The target is the molybdopterin converting factor small subunit from Barrientosiimonas.

Target sequence: MSTPVDVTVRYWAGARAAAGLEQETVRASDTRELRSTLATAHPALEPVLEVASLLLDGRAVRGDEPLSEGVTVEVLPPFAGG

Starting minibinder: NPKKKAKKIKLIKELIEQIDAFAQLFREAKEQFENGEISDEQFEERLESLTEILEEALKQFLKAMKAV

Predicted structure:
């Protein structure tokens, strides 16, 4: 079990519109918990978070990963196609 | 056809939003590398990650435009 850390979450494109803000600080221990925490805090993000790319300090996430204290997470939605 | 025009405009608007996001993220990676804040390996990894996601976005845009 990973220890929760503070991370900065930045939203882009449609994820920004769905979240209603550009960035926030959130506590989570791994990317799985992060997605769940963000979906609970922003219900409009839930469908976006299922398919969004997460970048951890610019690196794409491959599966579930622990989070490091102070990492910046970018939430990039896929191109929805209309 | 007004509906086809509206669909194309919506797709272009979505692409612009995606391009704006990528432009900012690439700029930040470049600046961090130039300032010595990240290693060569970190820089290359960030470029690879952004490029892969951008390529997929462009593929989906082209596919959607063709379907209109």
């Amino acid at each position: 079990m990973s220890t929760p850390v503070d991370v900065t979450v930045r939203y882009w494109a449609g994820a920004r519109a769905a979240a209603g803000l550009e960035q926030e600080t959130v506590r989570a221990s791994d990317t799985r918990e992060l997605r769940s925490t963000l979906a609970t805090a922003h219900p409009a993000l839930e469908p976006v978070l299922e398919v969004a790319s997460l970048l951890l300090d610019g690196r794409a996430v491959r599966g579930d990963e622990p989070l490091s204290e102070g990492v910046t997470v970018e939430v990039l939605p896929p191109f929805a196609g209309g | 056809n007004p509906k086809k025009k509206a669909k194309k405009i919506k797709l272009i608007k979505e692409l612009i939003e995606q391009i704006d996001a990528f432009a900012q993220l690439f700029r930040e990676a470049k600046e961090q590398f130039e300032n010595g804040e990240i290693s060569d390996e970190q820089f290359e990894e960030r470029l690879e990650s952004l490029t892969e996601i951008l390529e997929e976005a462009l593929k989906q845009f082209l596919k959607a435009m063709k379907a209109v």

Every structure and outcome here is computed, judged at a predicted interface rather than measured.

The first round puts arginine in place of the binder's Glu17, serine in place of Phe22 and valine in place of Ala64. Glu17 rests on the target's Ala13, Phe22 grazes Leu76, and Ala64 grazes Phe79 and Gly81. Do these edits weaken the predicted interaction? Yes, they weaken it, and the starting design remains the incumbent. Arg17 still meets Ala13 and Val64 settles on Gly81, but Ser22 loses touch with the target. Losing the aromatic ring may matter, though no edit is tested alone.

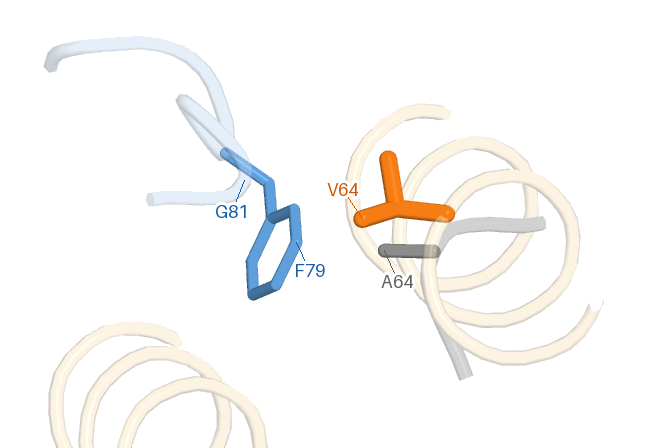
Valine (orange) in place of Ala64 (gray), with the target's Phe79 and Gly81 (blue). In every panel, a dashed line is a polar contact in that particular model; some don't hold up in repeat predictions, and the text doesn't count them.

The binder's Arg46 lies against the target's Asp57 and Gly58, hydrogen-bonding to the Asp57 backbone. With valine in place of Arg46, would the modelled binder hold on more firmly? Yes, more firmly, and this becomes the incumbent. Val46 touches only Gly58, while the binder's Phe22 now packs against Leu76 and its Glu45 loses a salt bridge to Arg59. The hydrogen bond seems dispensable, but these contacts do not explain the gain.

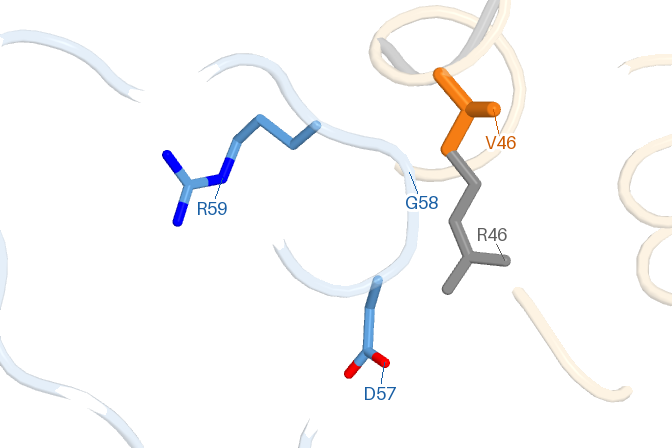
Valine in place of Arg46, with the target's Asp57, Gly58 and Arg59.

The binder's Leu25, on its first helix, touches the target's Trp12, Glu74 and Leu76. Ile53, on its second, touches Ser53 and Leu55. Is tyrosine in place of both Leu25 and Ile53 predicted to help or harm binding? It harms badly, leaving no reliable model of the complex. Two bulky rings probably crowd the target's strands.

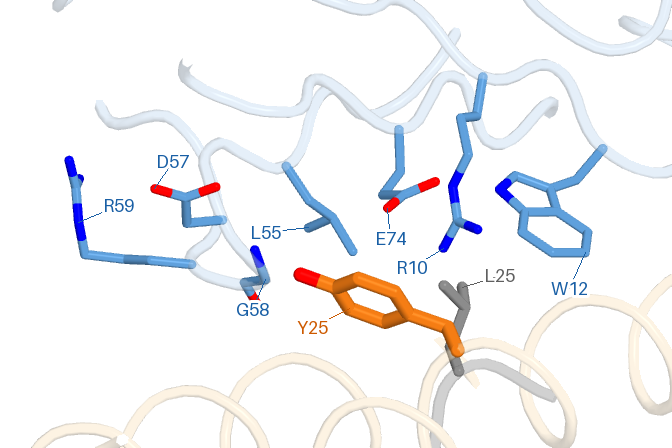
Tyrosine in place of Leu25, laid onto the incumbent's pose near the target's Trp12, Leu55 and Glu74.

Now take histidine in place of Gln18, aspartate in place of Ala21 and valine in place of Ala57. Gln18 hydrogen-bonds to the target's backbone at Pro77 and Pro78, Ala21 sits on Trp12, and Ala57 brushes Phe79. Does this cost any predicted binding? No, it gains, and all three edits enter the incumbent. His18 packs against Ala13 and Phe79, and Val57 against Phe79. Asp21 keeps Trp12 while adding a hydrogen bond to the Ala13 backbone and a salt bridge to Arg16, which the binder's Glu17 also pairs with. Charge pairing and fuller packing could both contribute.

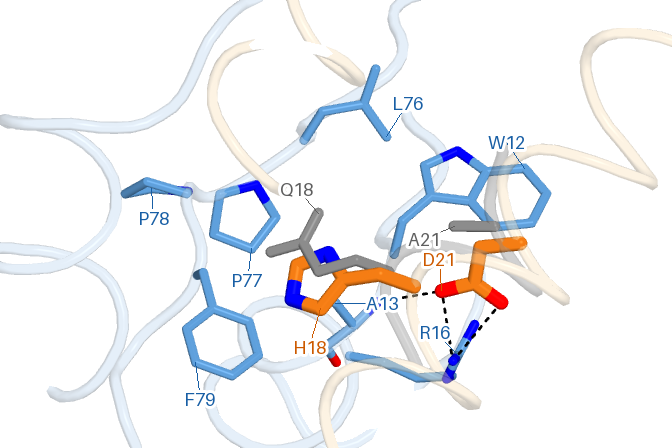
Histidine in place of Gln18 and aspartate in place of Ala21, with the target's Trp12, Ala13, Arg16 and Phe79.

Does valine in place of Leu25, which touches the target's Trp12, Glu74 and Leu76, weaken the computed interaction? Yes, greatly. Val25 no longer reaches Leu76, and other contacts slip, including the binder's Glu17 salt bridge to Arg16. Valine is just one carbon smaller and branches closer to the backbone, so this site appears sensitive to shape as well as hydrophobicity.

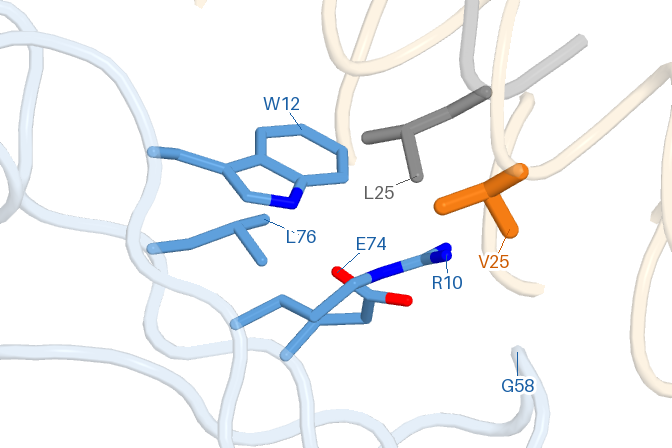
Valine in place of Leu25, with the target's Trp12, Glu74 and Leu76.

The binder's Glu28 forms a salt bridge with the target's Arg10, Glu52 skims Arg62, and Phe61 leans on Phe79. With proline in place of Glu28, aspartate in place of Glu52 and histidine in place of Phe61, would the predicted grip be firmer? No, far less firm, and no trustworthy pose emerges. Proline removes the charge and tends to break helices, while histidine makes an aromatic contact more polar. Either could be responsible.

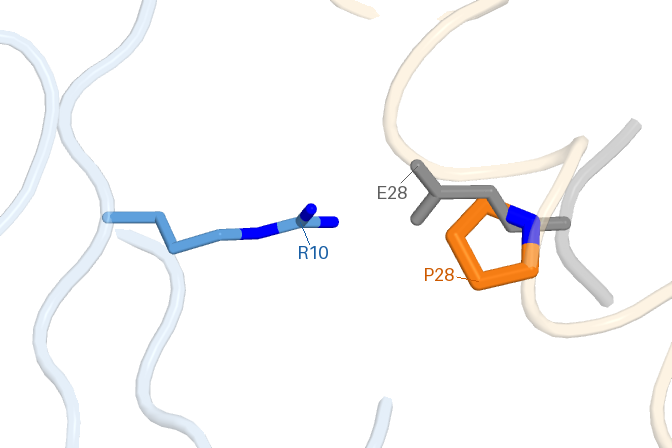
Proline in place of Glu28, laid onto the incumbent's pose beside the target's Arg10.

Consider tyrosine in place of Leu11 and phenylalanine in place of Glu14. Leu11 touches the target's Phe79 and Gly81. Glu14 lies on Phe79 and Ala80 and hydrogen-bonds to the backbone of Ala80, Gly81 and Gly82. Do these edits help or harm modelled binding? They harm it severely. Both rings touch only Phe79. Phenylalanine cannot replace glutamate's hydrogen bonds to the target's tail, a likely cause, though Tyr11 may share the blame.

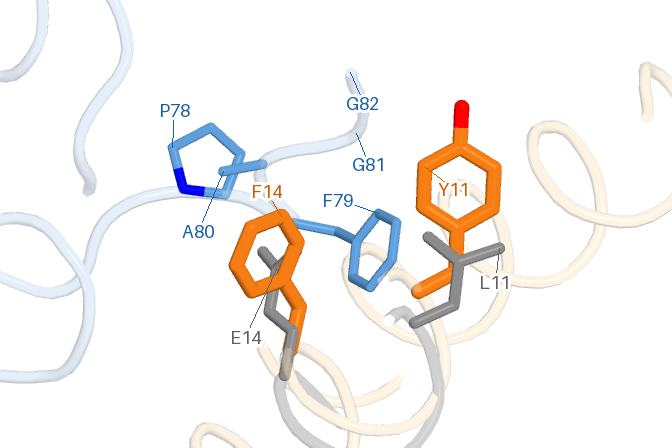
Phenylalanine in place of Glu14 and tyrosine in place of Leu11, with the target's Pro78 through Gly82.

The binder's Arg27 has no lasting contact with the target. Does lysine in place of Arg27 cost any predicted binding? No, binding holds about level, and the incumbent stays. Lys27 keeps the positive charge and likewise stays clear of the target.

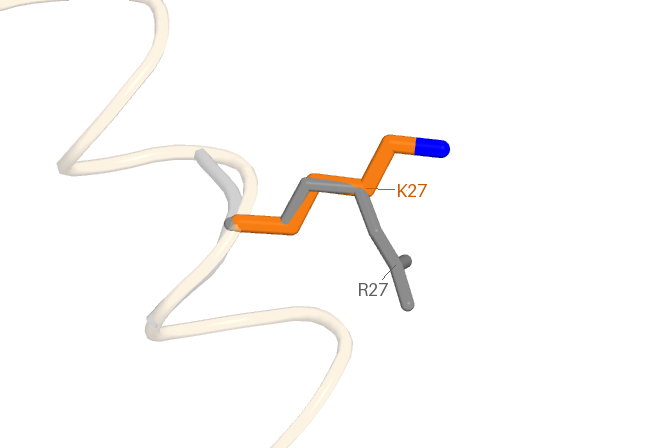
Lysine in place of Arg27, with no target residue near enough to draw.

The next round has aspartate in place of Glu14, which holds the target's tail, and phenylalanine in place of Leu25, which meets Trp12, Glu74 and Leu76. Does the predicted interaction weaken? Yes, sharply, and the binder's placement becomes uncertain. Aspartate keeps the charge but may be too short for the backbone hydrogen bonds, and phenylalanine may be too large for leucine's space. The two effects cannot be separated.

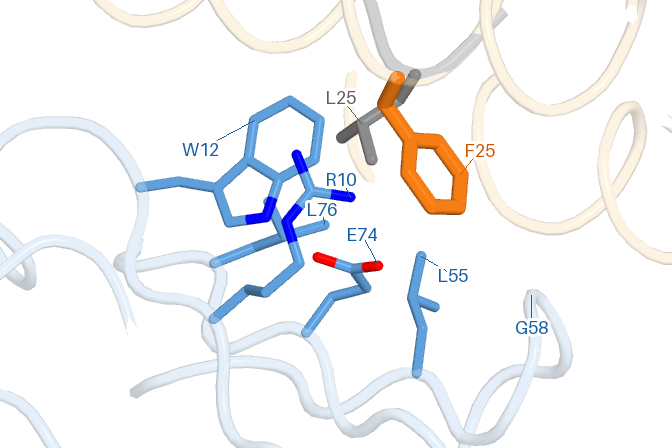
Phenylalanine in place of Leu25, with the target's Trp12, Leu55, Glu74 and Leu76.

With arginine in place of Lys63, which makes no regular contact with the target, would the modelled hold be firmer? No, about as firm as before, so the edit is dropped. Arg63 finds no partner either.

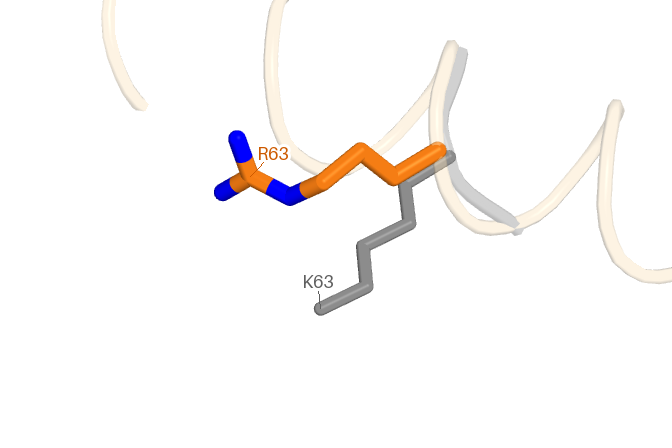
Arginine in place of Lys63, with no target residue within drawing range.

What about arginine in place of Glu14, which binds the target's tail backbone, and glutamine in place of Leu50, which lightly touches Leu55 and Leu76? Is predicted binding helped or harmed? Harmed heavily, with no dependable pose. Arginine donates hydrogen bonds where glutamate accepts them, and glutamine brings a polar group toward two leucines. Both are plausible mismatches.

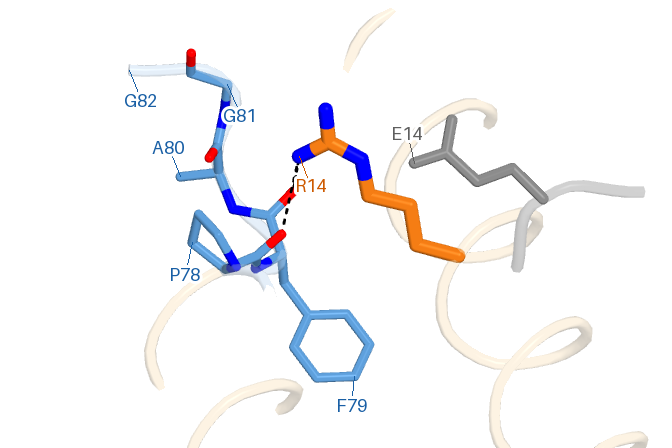
Arginine in place of Glu14, with the target's Pro78 through Gly82.

Does lysine in place of Glu44, a binder residue with no steady partner on the target, cost any computed binding? No, binding holds, and the incumbent is unchanged. Lys44 also makes no steady contact, which probably explains why even a charge reversal passes unnoticed.

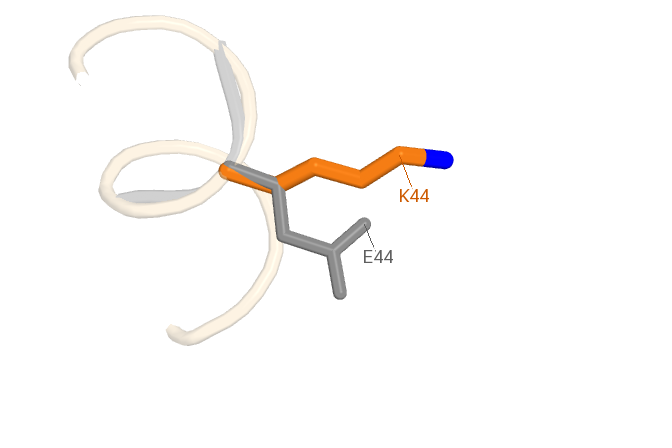
Lysine in place of Glu44, with no target residue close enough to show.

Now try lysine in place of both Arg27 and Gln32, which stand clear of the target, and arginine in place of Val46, which touches Gly58. Does this weaken the predicted interaction? No, it is essentially unaffected, and the edits are set aside. The lysines touch nothing. Arg46 regains its hydrogen bond to the Asp57 backbone, while the binder's Ser49 loses its packing on Arg59 and Ala60, and Gln60 its hydrogen bond to the Phe79 backbone. Gains and losses may cancel.

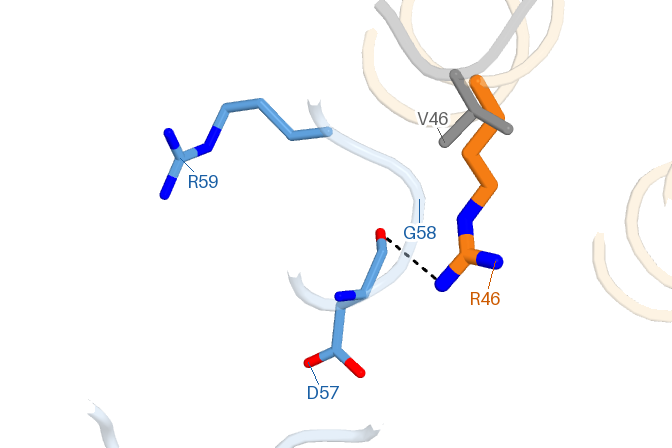
Arginine in place of Val46, with the target's Asp57, Gly58 and Arg59.

Suppose we have glutamine in place of Glu14, at the target's tail, and phenylalanine in place of Leu50, on the edge of Leu55 and Leu76. Would the predicted hold be firmer? No, much less firm, and the model cannot place the binder with confidence. Glutamine has glutamate's length without its charge, suggesting that the carboxylate matters, but Phe50 could also be crowding the interface.

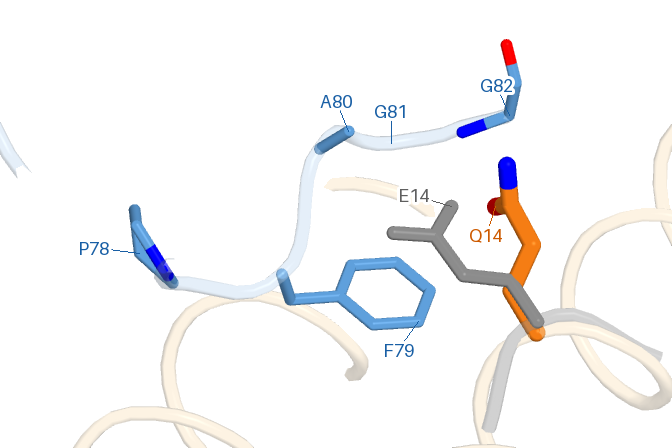
Glutamine in place of Glu14, laid onto the incumbent's pose beside the target's Pro78 through Gly82.

The binder's Glu28 pairs with the target's Arg10. Does arginine in place of Glu28 help or harm predicted binding? It harms. Arg28 finds a salt bridge to Glu74 and a hydrogen bond to Thr72, but sits close to the positive Arg10. The new bonds apparently fail to repay trading that attraction for repulsion.

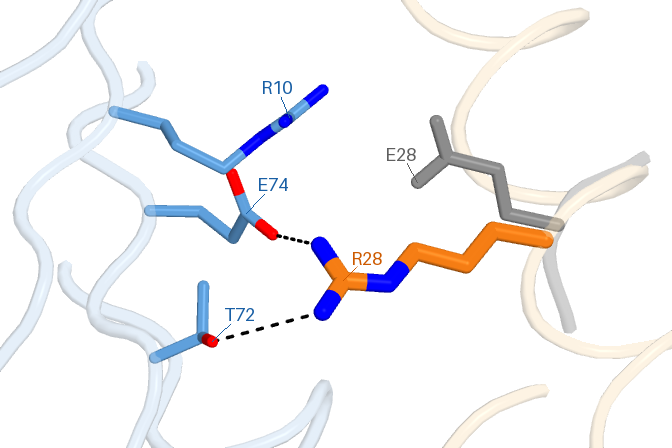
Arginine in place of Glu28, with the target's Arg10, Thr72 and Glu74.

The binder's Ile53 spans the target's Ser53, Leu55 and Leu76. Does tyrosine in place of Ile53 cost any modelled binding? Yes, binding is lost, though less than when Leu25 changes alongside it. Tyr53 keeps only Leu76, suggesting that a long, flat ring fits this patch less well than a compact, branched side chain.

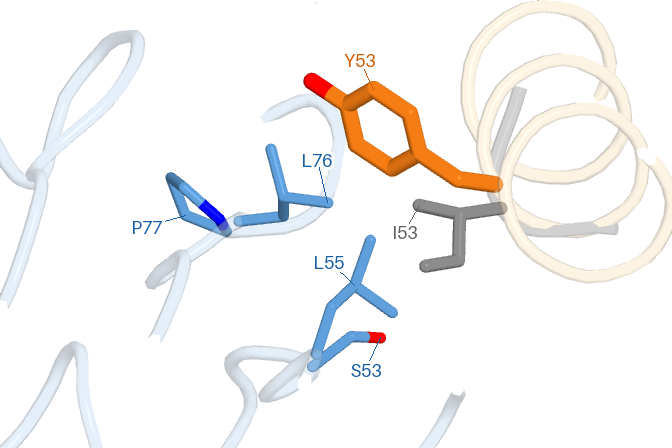
Tyrosine in place of Ile53, with the target's Ser53, Leu55, Leu76 and Pro77.

Take tyrosine in place of Phe22, which currently has no steady target contact, and asparagine in place of Ser49, which lies on the target's Arg59 and Ala60 and hydrogen-bonds to the Ala60 backbone. Does the predicted interaction weaken? No, it tightens, and both edits join the incumbent. Tyr22 packs against Leu76, while Asn49 meets Leu55 and hydrogen-bonds to the Gly58 backbone. The extra reach of either side chain may account for the gain.

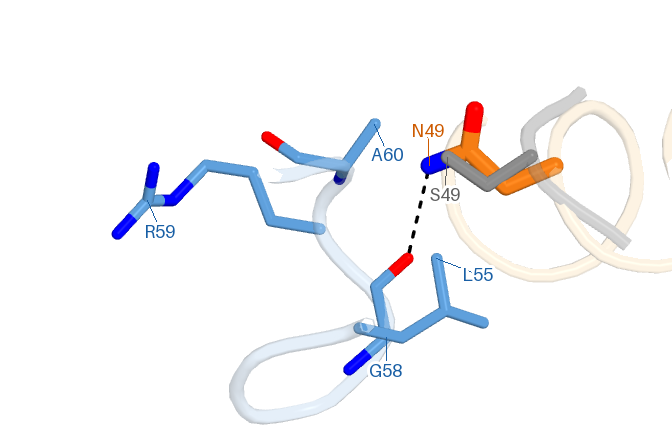
Asparagine in place of Ser49, with the target's Leu55, Gly58, Arg59 and Ala60.

With just arginine in place of Val46, which touches the target's Gly58, would the computed hold be firmer? No, about as firm as before, so valine stays. Arg46 again adds packing and a backbone hydrogen bond at Asp57. Valine's early advantage evidently does not persist in this changed setting.

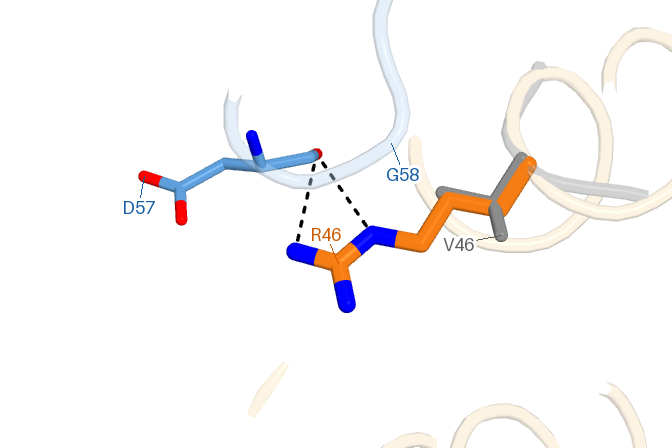
Arginine in place of Val46, with the target's Asp57 and Gly58.

The best design carries His18, Asp21, Tyr22, Val46, Asn49 and Val57. It has a confidently modelled interface and is predicted to bind far better than the start.

Final sequence: NPKKKAKKIKLIKELIEHIDDYAQLFREAKEQFENGEISDEQFEEVLENLTEILEEVLKQFLKAMKAV

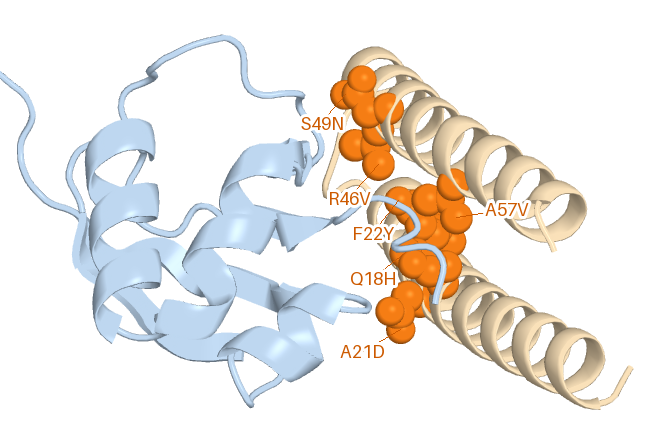
The final complex, with the target pale blue, the binder pale orange and the side chains that differ from the start as orange spheres.

So what does this target want? The predictions favor a glutamate at binder position 14 to hydrogen-bond with the backbone of the target's tail, although every replacement there comes with another edit. They favor acidic side chains at 17 and 21 facing the target's Arg16, and at 28 facing Arg10, where arginine fares worse and proline is a likely hazard.

For packing, they favor leucine at 25 against the target's Trp12, its only steady partner in the final model, and isoleucine at 53 across Ser53, Leu55 and Leu76. Avoid shrinking the former or putting rings at either. The best design also surrounds the target's Phe79 with Leu11, His18, Val57, Gln60 and Phe61, sets Tyr22 on Leu76, and brings Asn49 and Leu50 to Leu55, though none of these is tested alone. Position 46 accepts valine or arginine, and the edits tried at 27, 32, 44 and 63 leave predicted binding about where it was.